Biochemist: The target is flavodoxin from Vibrio: MHIESPLVASKNQWLHDQVECEFPTKESLEGLALYQRSLSERTLQPLSCSLEKSDDELEHFLVDFHRLTILFSILQSKRWASEAERALIVEFLTQIILAPEHALYVSFSAGEPVGAAMLTYGDDQLLVSDVIYRDKTKLEEIEKYVAELVATVQKESPAPTSILLEA

The starting nanobody, numbered sequentially along its chain, is: QVQLVESGGGMVQPGGSLRLSCAASGFTYRVLELSWVRRAPGKGPEWVSYIDGETGDIDYADSVKGRFTISRDNAKNTLYLQMNSLKPEDTALYYCARLVEDPDDKFKLIWGQGTQVTVSS

Co-folded model of the target and the binder:
């Protein structure tokens, strides 16, 4: 099944805009291009796991204006194999100016940073994208992490009517 | 390794004040951030305030701005949170935290055990 959402376009445009400044670095532009090439390999599906909080030991932190943006970027870079590619992704993602519509999270286990994700909010929908969790690549394991994250961070908001995962 | 120990929590009536302390010990790498984080009952961690470990820049969550003051004493390796005009919604377990980086650019978030603050009449 082919699923589309305007939140994917919103997230991709928002990320593009992070390097549209008067004097972007060459490395940040190359990082953006590298990120954009990865998008063609991603799929969008409904989240198929229960939103119940697990007994996992994870602590989830909203990335704010702290140095956690750097840590988020380093975790995300592990999606790429080479150190040169990882450095470009870090250069790109550290340009992010935080916005409430695109919440970034870093997850810790016993003080170790083990996961990251981006939550993009729409009217009734939530898009979860840019998910990294340890060295896991199987969709089932990623969905479990995302379900735990969403269950934890959505306690104070009305629940969205649909949750989409871009993996 | 840095070990963090919080103290100064307790029970206080609305409008009261408390001062939290966080003593650090052990070896430390480059300290990127010193912060206070709180966990209210049934909620996830909420950032309260921080000091940038390299610039000294300070910021606060909107909910505590004007009532709380973060500070540090580098000679004692101690972080403080002065909490004034306390409200029932400030009731939480308060942790100090440090984001550190070792020479190999590996990050760790180090937490204390927390100190309980209860604001009720």
């Amino acid at each position: 099944m082919h699923i589309e959402s305007p939140l994917v376009a919103s997230k991709n445009q928002w990320l593009h805009d992070q390097v549209e400044c008067e004097f972007p670095t060459k490395e940040s532009l190359e990082g953006l291009a590298l990120y954009q090439r990865s998008l063609s390999e991603r799929t969008l599906q409904p989240l198929s796991c229960s939103l119940e909080k697990s007994d996992d030991e994870l602590e989830h932190f909203l990335v704010d204006f702290h140095r956690l943006t750097i840590l988020f970027s380093i975790l995300q870079s592990k999606r790429w194999a080479s150190e040169a590619e990882r450095a470009l992704i870090v250069e790109f993602l550290t340009q992010i100016i935080l916005a409430p519509e695109h919440a970034l999270y870093v997850s810790f286990s016993a003080g170790e940073p083990v996961g990251a994700a981006m939550l993009t909010y729409g009217d009734d929908q939530l898009l979860v994208s840019d998910v990294i969790y340890r060295d896991k690549t199987k969709l089932e394991e990623i969905e479990k992490y995302v379900a735990e994250l969403v269950a934890t961070v959505q306690k104070e908001s009305p629940a969205p009517t649909s949750i989409l995962l871009e993996a | 390794q840095v070990q963090l120990v919080e103290s100064g929590g307790g029970m206080v009536q609305p409008g009261g004040s408390l001062r939290l302390s966080c003593a650090a010990s052990g070896f430390t790498y480059r300290v990127l951030e010193l912060s206070w984080v709180r966990r209210a009952p049934g909620k996830g961690p909420e950032w309260v305030s921080y000091i940038d470990g390299e610039t000294g820049d300070i910021d606060y969550a909107d909910s505590v701005k004007g009532r709380f003051t973060i500070s540090r004493d580098n000679a004692k390796n101690t972080l403080y949170l002065q909490m004034n005009s306390l409200k029932p919604e400030d009731t939480a377990l308060y942790y100090c935290a440090r984001l550190v980086e070792d020479p190999d650019d590996k990050f760790k978030l180090i937490w204390g055990q927390g100190t309980q603050v209860t604001v009720s009449s």

Structural biologist: Every structure and outcome here is a computed prediction, with nothing measured in the lab.

Biochemist: The binder's F107, in CDR3, rests against the target's helical I70, L71 and I74. Can I order F to W at position 107 without worrying about losing binding?

Structural biologist: Yes, predicted binding improves, and this design becomes the parent for further swaps. Tryptophan meets the same residues, and its larger ring probably covers that hydrophobic patch more fully.

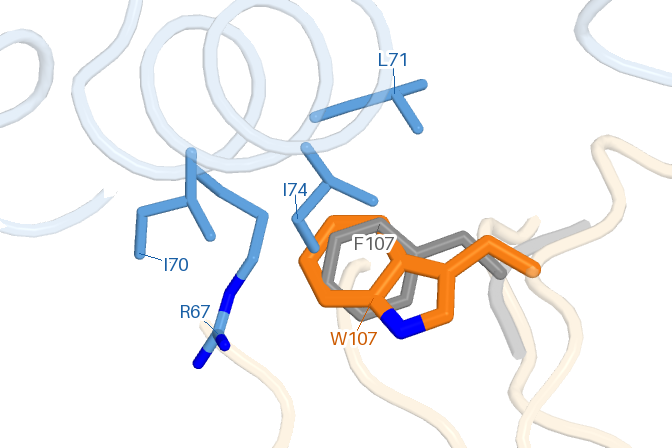
F to W at position 107, with the old side chain gray, the new one orange, and target R67, I70, L71 and I74 blue. These views use one predicted model apiece and draw its polar contacts as dashes; the discussion ignores those that don't recur across predictions.

Biochemist: In CDR2, D59 lies against target F65. Would D to L at position 59 be a gain or a loss?

Structural biologist: A predicted loss. Leucine might seem to suit an aromatic neighbor, but it finds no lasting contact, and the binder shifts.

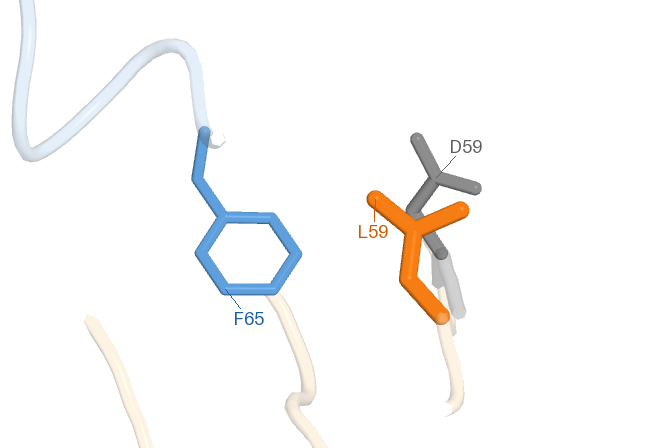
D to L at position 59, beside target F65.

Biochemist: CDR2's E54 forms a salt bridge with target R67. Hypothetically, would E to D at position 54 make binding worse or better?

Structural biologist: Neither, as modelled, so the parent stays. The shorter acid keeps the bridge, suggesting that charge matters more than reach. Elsewhere, binder K43 picks up contact with target E156.

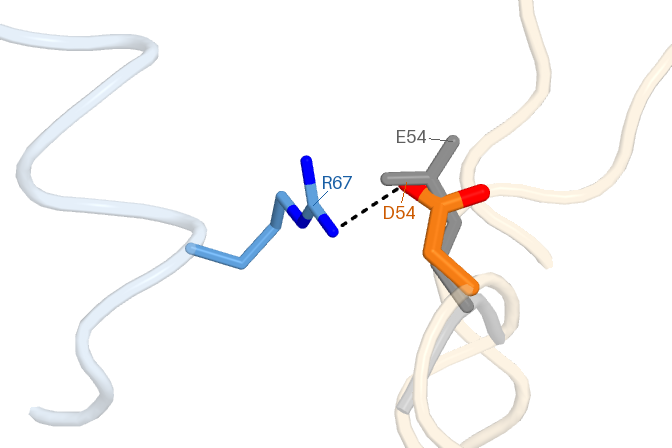
E to D at position 54, beside target R67.

Biochemist: CDR2's Y50 touches target F65, and CDR3's L99 touches target R67. Can I safely order Y to I at position 50 with L to E at position 99?

Structural biologist: No, predicted binding drops sharply, and the binder cannot be placed reliably. Losing aromatic packing or burying a charge could be responsible, but this design cannot separate the two.

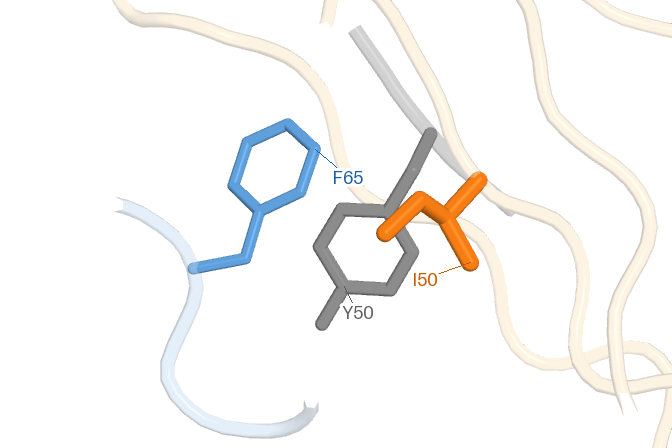
Y to I at position 50, beside target F65.

Biochemist: CDR1's L32 leans on target R67. Is L to I at position 32 a gain or a loss?

Structural biologist: A computed loss. Isoleucine still touches R67, but binder E54 loses its salt bridge there. Branching nearer the backbone may disturb the neighboring loop.

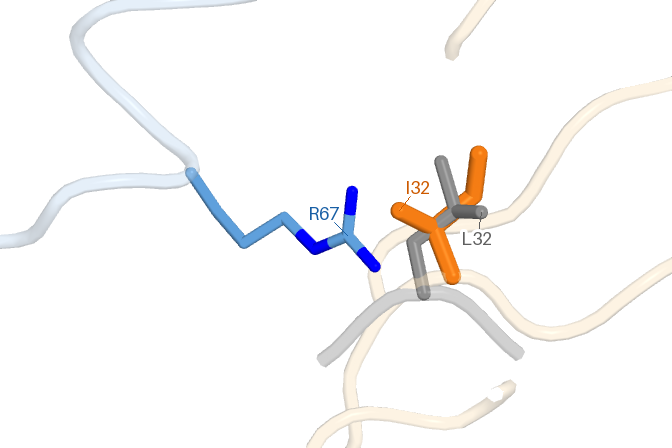
L to I at position 32, beside target R67.

Biochemist: CDR3's L109 nestles against target F61 and F108, with a backbone-to-backbone hydrogen bond to target G111. Would L to H at position 109 make binding worse or better?

Structural biologist: Far worse in the prediction, with no dependable binding arrangement. A polar ring probably suits this hydrophobic spot poorly.

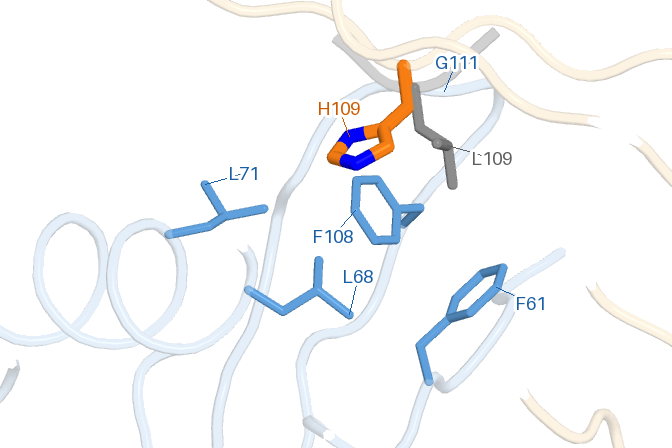
L to H at position 109, laid onto the parent's pose, with target F61, L68, L71, F108 and G111.

Biochemist: Back to binder D59, against target F65. Can I order D to Y at position 59 without losing binding?

Structural biologist: No, binding is expected to drop. Tyrosine makes no persistent contact, though binder E33 now lies against F65. Both replacements suggest that the small acid fits here better than a more hydrophobic residue.

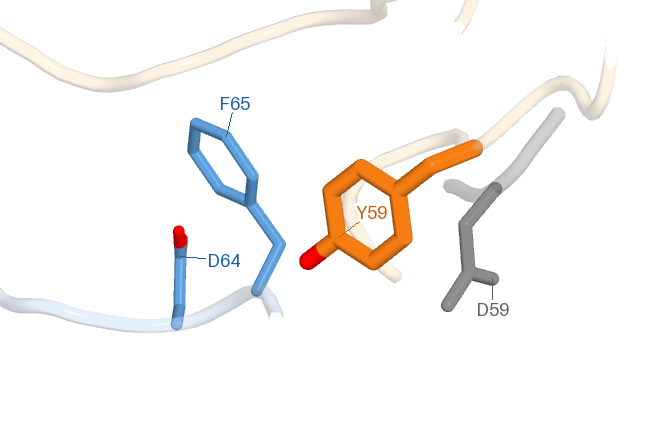
D to Y at position 59, with target D64 and F65.

Biochemist: CDR3's K108 only grazes target G111 and P113. Would K to R at position 108 be a gain or a loss?

Structural biologist: Neither one is predicted, so lysine stays. Arginine just brushes G111, and such a peripheral, charge-preserving swap probably changes little.

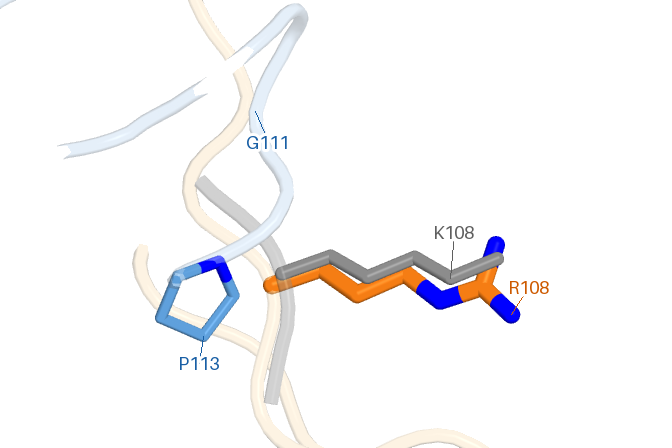
K to R at position 108, with target G111 and P113.

Biochemist: Would E to W at position 54, replacing the acid paired with target R67, make binding worse or better?

Structural biologist: Worse, as modelled. Tryptophan hardly reaches R67, and its bulk apparently cannot make up for the salt bridge.

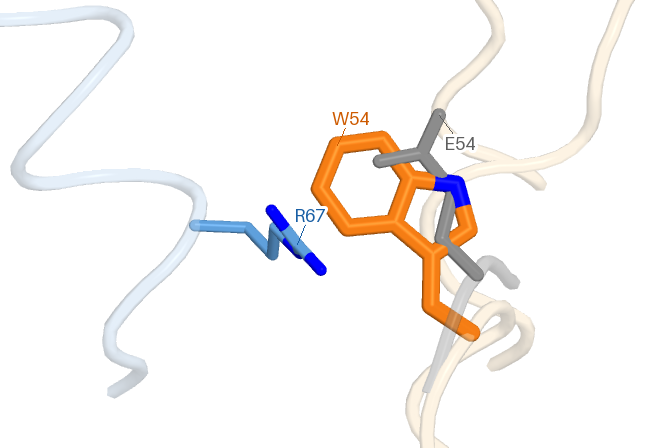
E to W at position 54, beside target R67.

Biochemist: CDR1's L34 has no stable target contact, while binder W107 covers target I70, L71 and I74. Can I safely order L to M at position 34 with W to F at position 107?

Structural biologist: No, predicted binding falls. M34 also stays off the target, F107 misses I70, and binder W111 loses contact with target E59. Undoing the earlier tryptophan swap is the likely cause, though methionine may contribute.

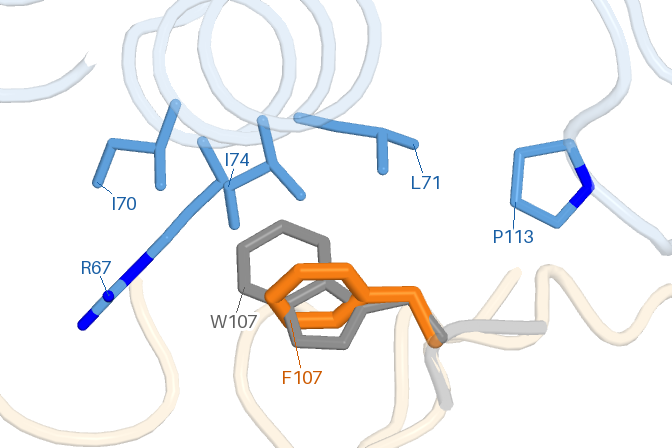
W to F at position 107, with target R67, I70, L71, I74 and P113.

Biochemist: Binder L109 sits against target F61 and F108 and bonds to target G111. Is L to F at position 109 a gain or a loss?

Structural biologist: A large predicted loss, leaving the binder's placement uncertain. Hydrophobicity alone seems insufficient: like histidine, phenylalanine may be the wrong shape for leucine's space.

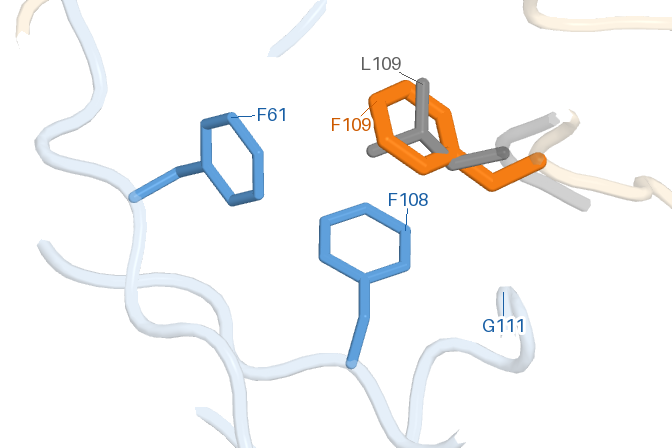
L to F at position 109, laid onto the parent's pose, with target F61, F108 and G111.

Biochemist: What about E to R at position 54, where the binder bridges to target R67? Worse or better?

Structural biologist: Far worse, by prediction, and no convincing complex emerges. The swap probably turns attraction to R67 into repulsion.

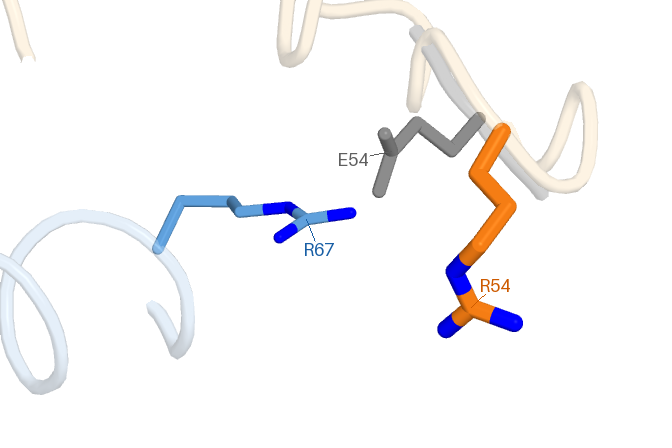
E to R at position 54, beside target R67.

Biochemist: CDR1's E33 lightly touches target F65 and R67. Can I order E to L at position 33 without losing binding?

Structural biologist: Yes, binding is expected to improve, and this becomes the parent. Leucine settles against both, plausibly matching the phenyl ring and arginine's hydrocarbon stem better than an acid does. Binder L109 adds packing against target G111, while binder W111 loses touch with target E59.

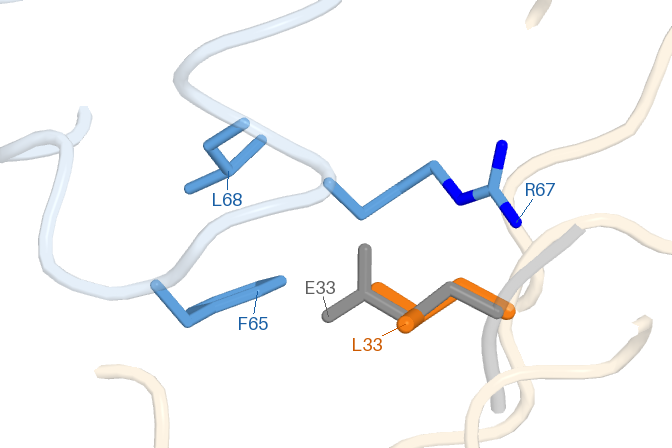
E to L at position 33, with target F65, R67 and L68.

Biochemist: Binder W107 now contacts target R67, I70, L71 and I74, and binder L109 contacts target F61, F108 and G111. Would W to Y at position 107 with L to Y at position 109 be a gain or a loss?

Structural biologist: A modelled loss, and the binder moves. Y107 keeps only I74, while Y109 meets target L71, F108 and P113 without the backbone hydrogen bond. Binder Y50, D59 and W111 gain target R67, F65 and F108 respectively, and binder L32 leaves R67. These new contacts apparently cannot replace the original CDR3 fit, though neither swap can be blamed alone.

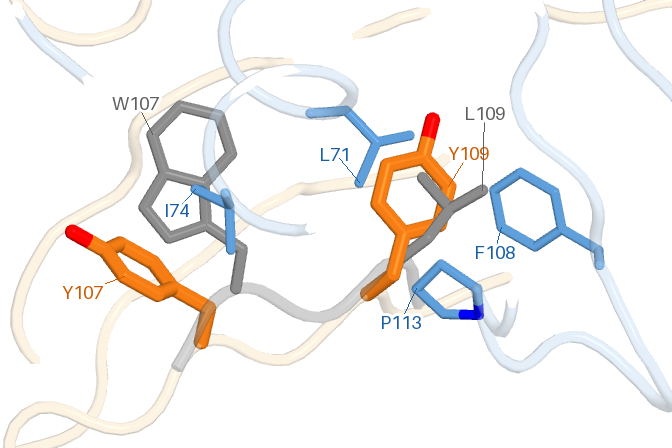
W to Y at position 107 and L to Y at position 109, with the parent laid onto the new pose beside target L71, I74, F108 and P113.

Biochemist: CDR2's G53 has no regular target contact, and its neighbor E54 pairs with target R67. Would G to L at position 53 with E to D at position 54 make binding worse or better?

Structural biologist: Far better in the prediction, and both swaps enter the parent. D54 keeps the bridge, L53 makes no consistent contact, and binder L32 loses R67, so the contacts don't explain the gain. Aspartate alone is neutral in an earlier parent, which hints at leucine or the combination, perhaps through loop shape.

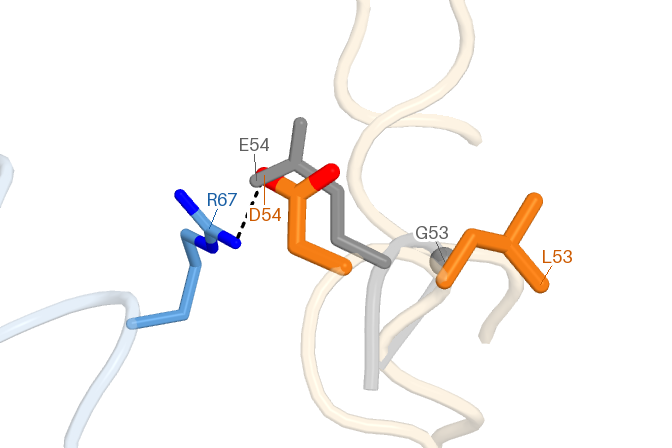
G to L at position 53 and E to D at position 54, beside target R67.

Biochemist: Binder Y50 rests on target F65, and binder D54 bridges to target R67. Can I safely order Y to F at position 50 with D to L at position 54?

Structural biologist: No, predicted binding drops steeply. F50 still meets F65, but L54 only skims R67. The lost salt bridge is the likelier cause, although the swaps aren't separated.

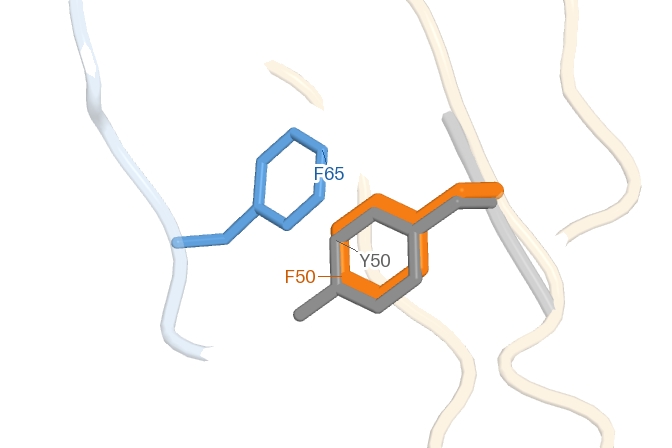
Y to F at position 50, beside target F65.

Biochemist: Which design comes out best?

Structural biologist: The one carrying L33, L53, D54 and W107, with a confidently modelled interface and far better predicted binding than the start: QVQLVESGGGMVQPGGSLRLSCAASGFTYRVLLLSWVRRAPGKGPEWVSYIDLDTGDIDYADSVKGRFTISRDNAKNTLYLQMNSLKPEDTALYYCARLVEDPDDKWKLIWGQGTQVTVSS

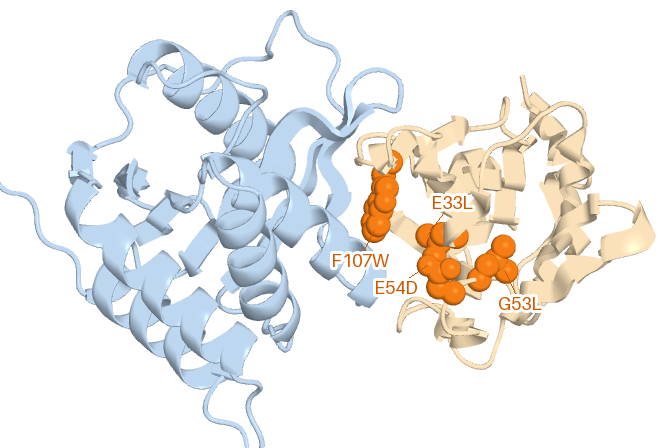
The final complex, with the target pale blue, the binder pale orange, and side chains that differ from the start as orange spheres.

Biochemist: So what does this target want from a binder?

Structural biologist: The predictions favor acids at binder positions 52 and 54 to pair with target R67, with leucines at 33 and 99 lying against that arginine. They favor tryptophan at 107 over the target's I70, L71 and I74, and leucine at 109 against its F61 and F108, backbone bonded to its G111. Leucine at 53 is favored alongside D54, for unclear reasons.

Binder L33, W47 and Y50 cover target F65. The framework's V37, P45, W47 and W111 surround target F61, and its R39 pairs with target E59, though no swap tests those framework positions.

The predictions argue against removing or reversing the binder's charge at 54, putting rings at 109, shrinking 107, using isoleucine at 32, or placing leucine or tyrosine at 59.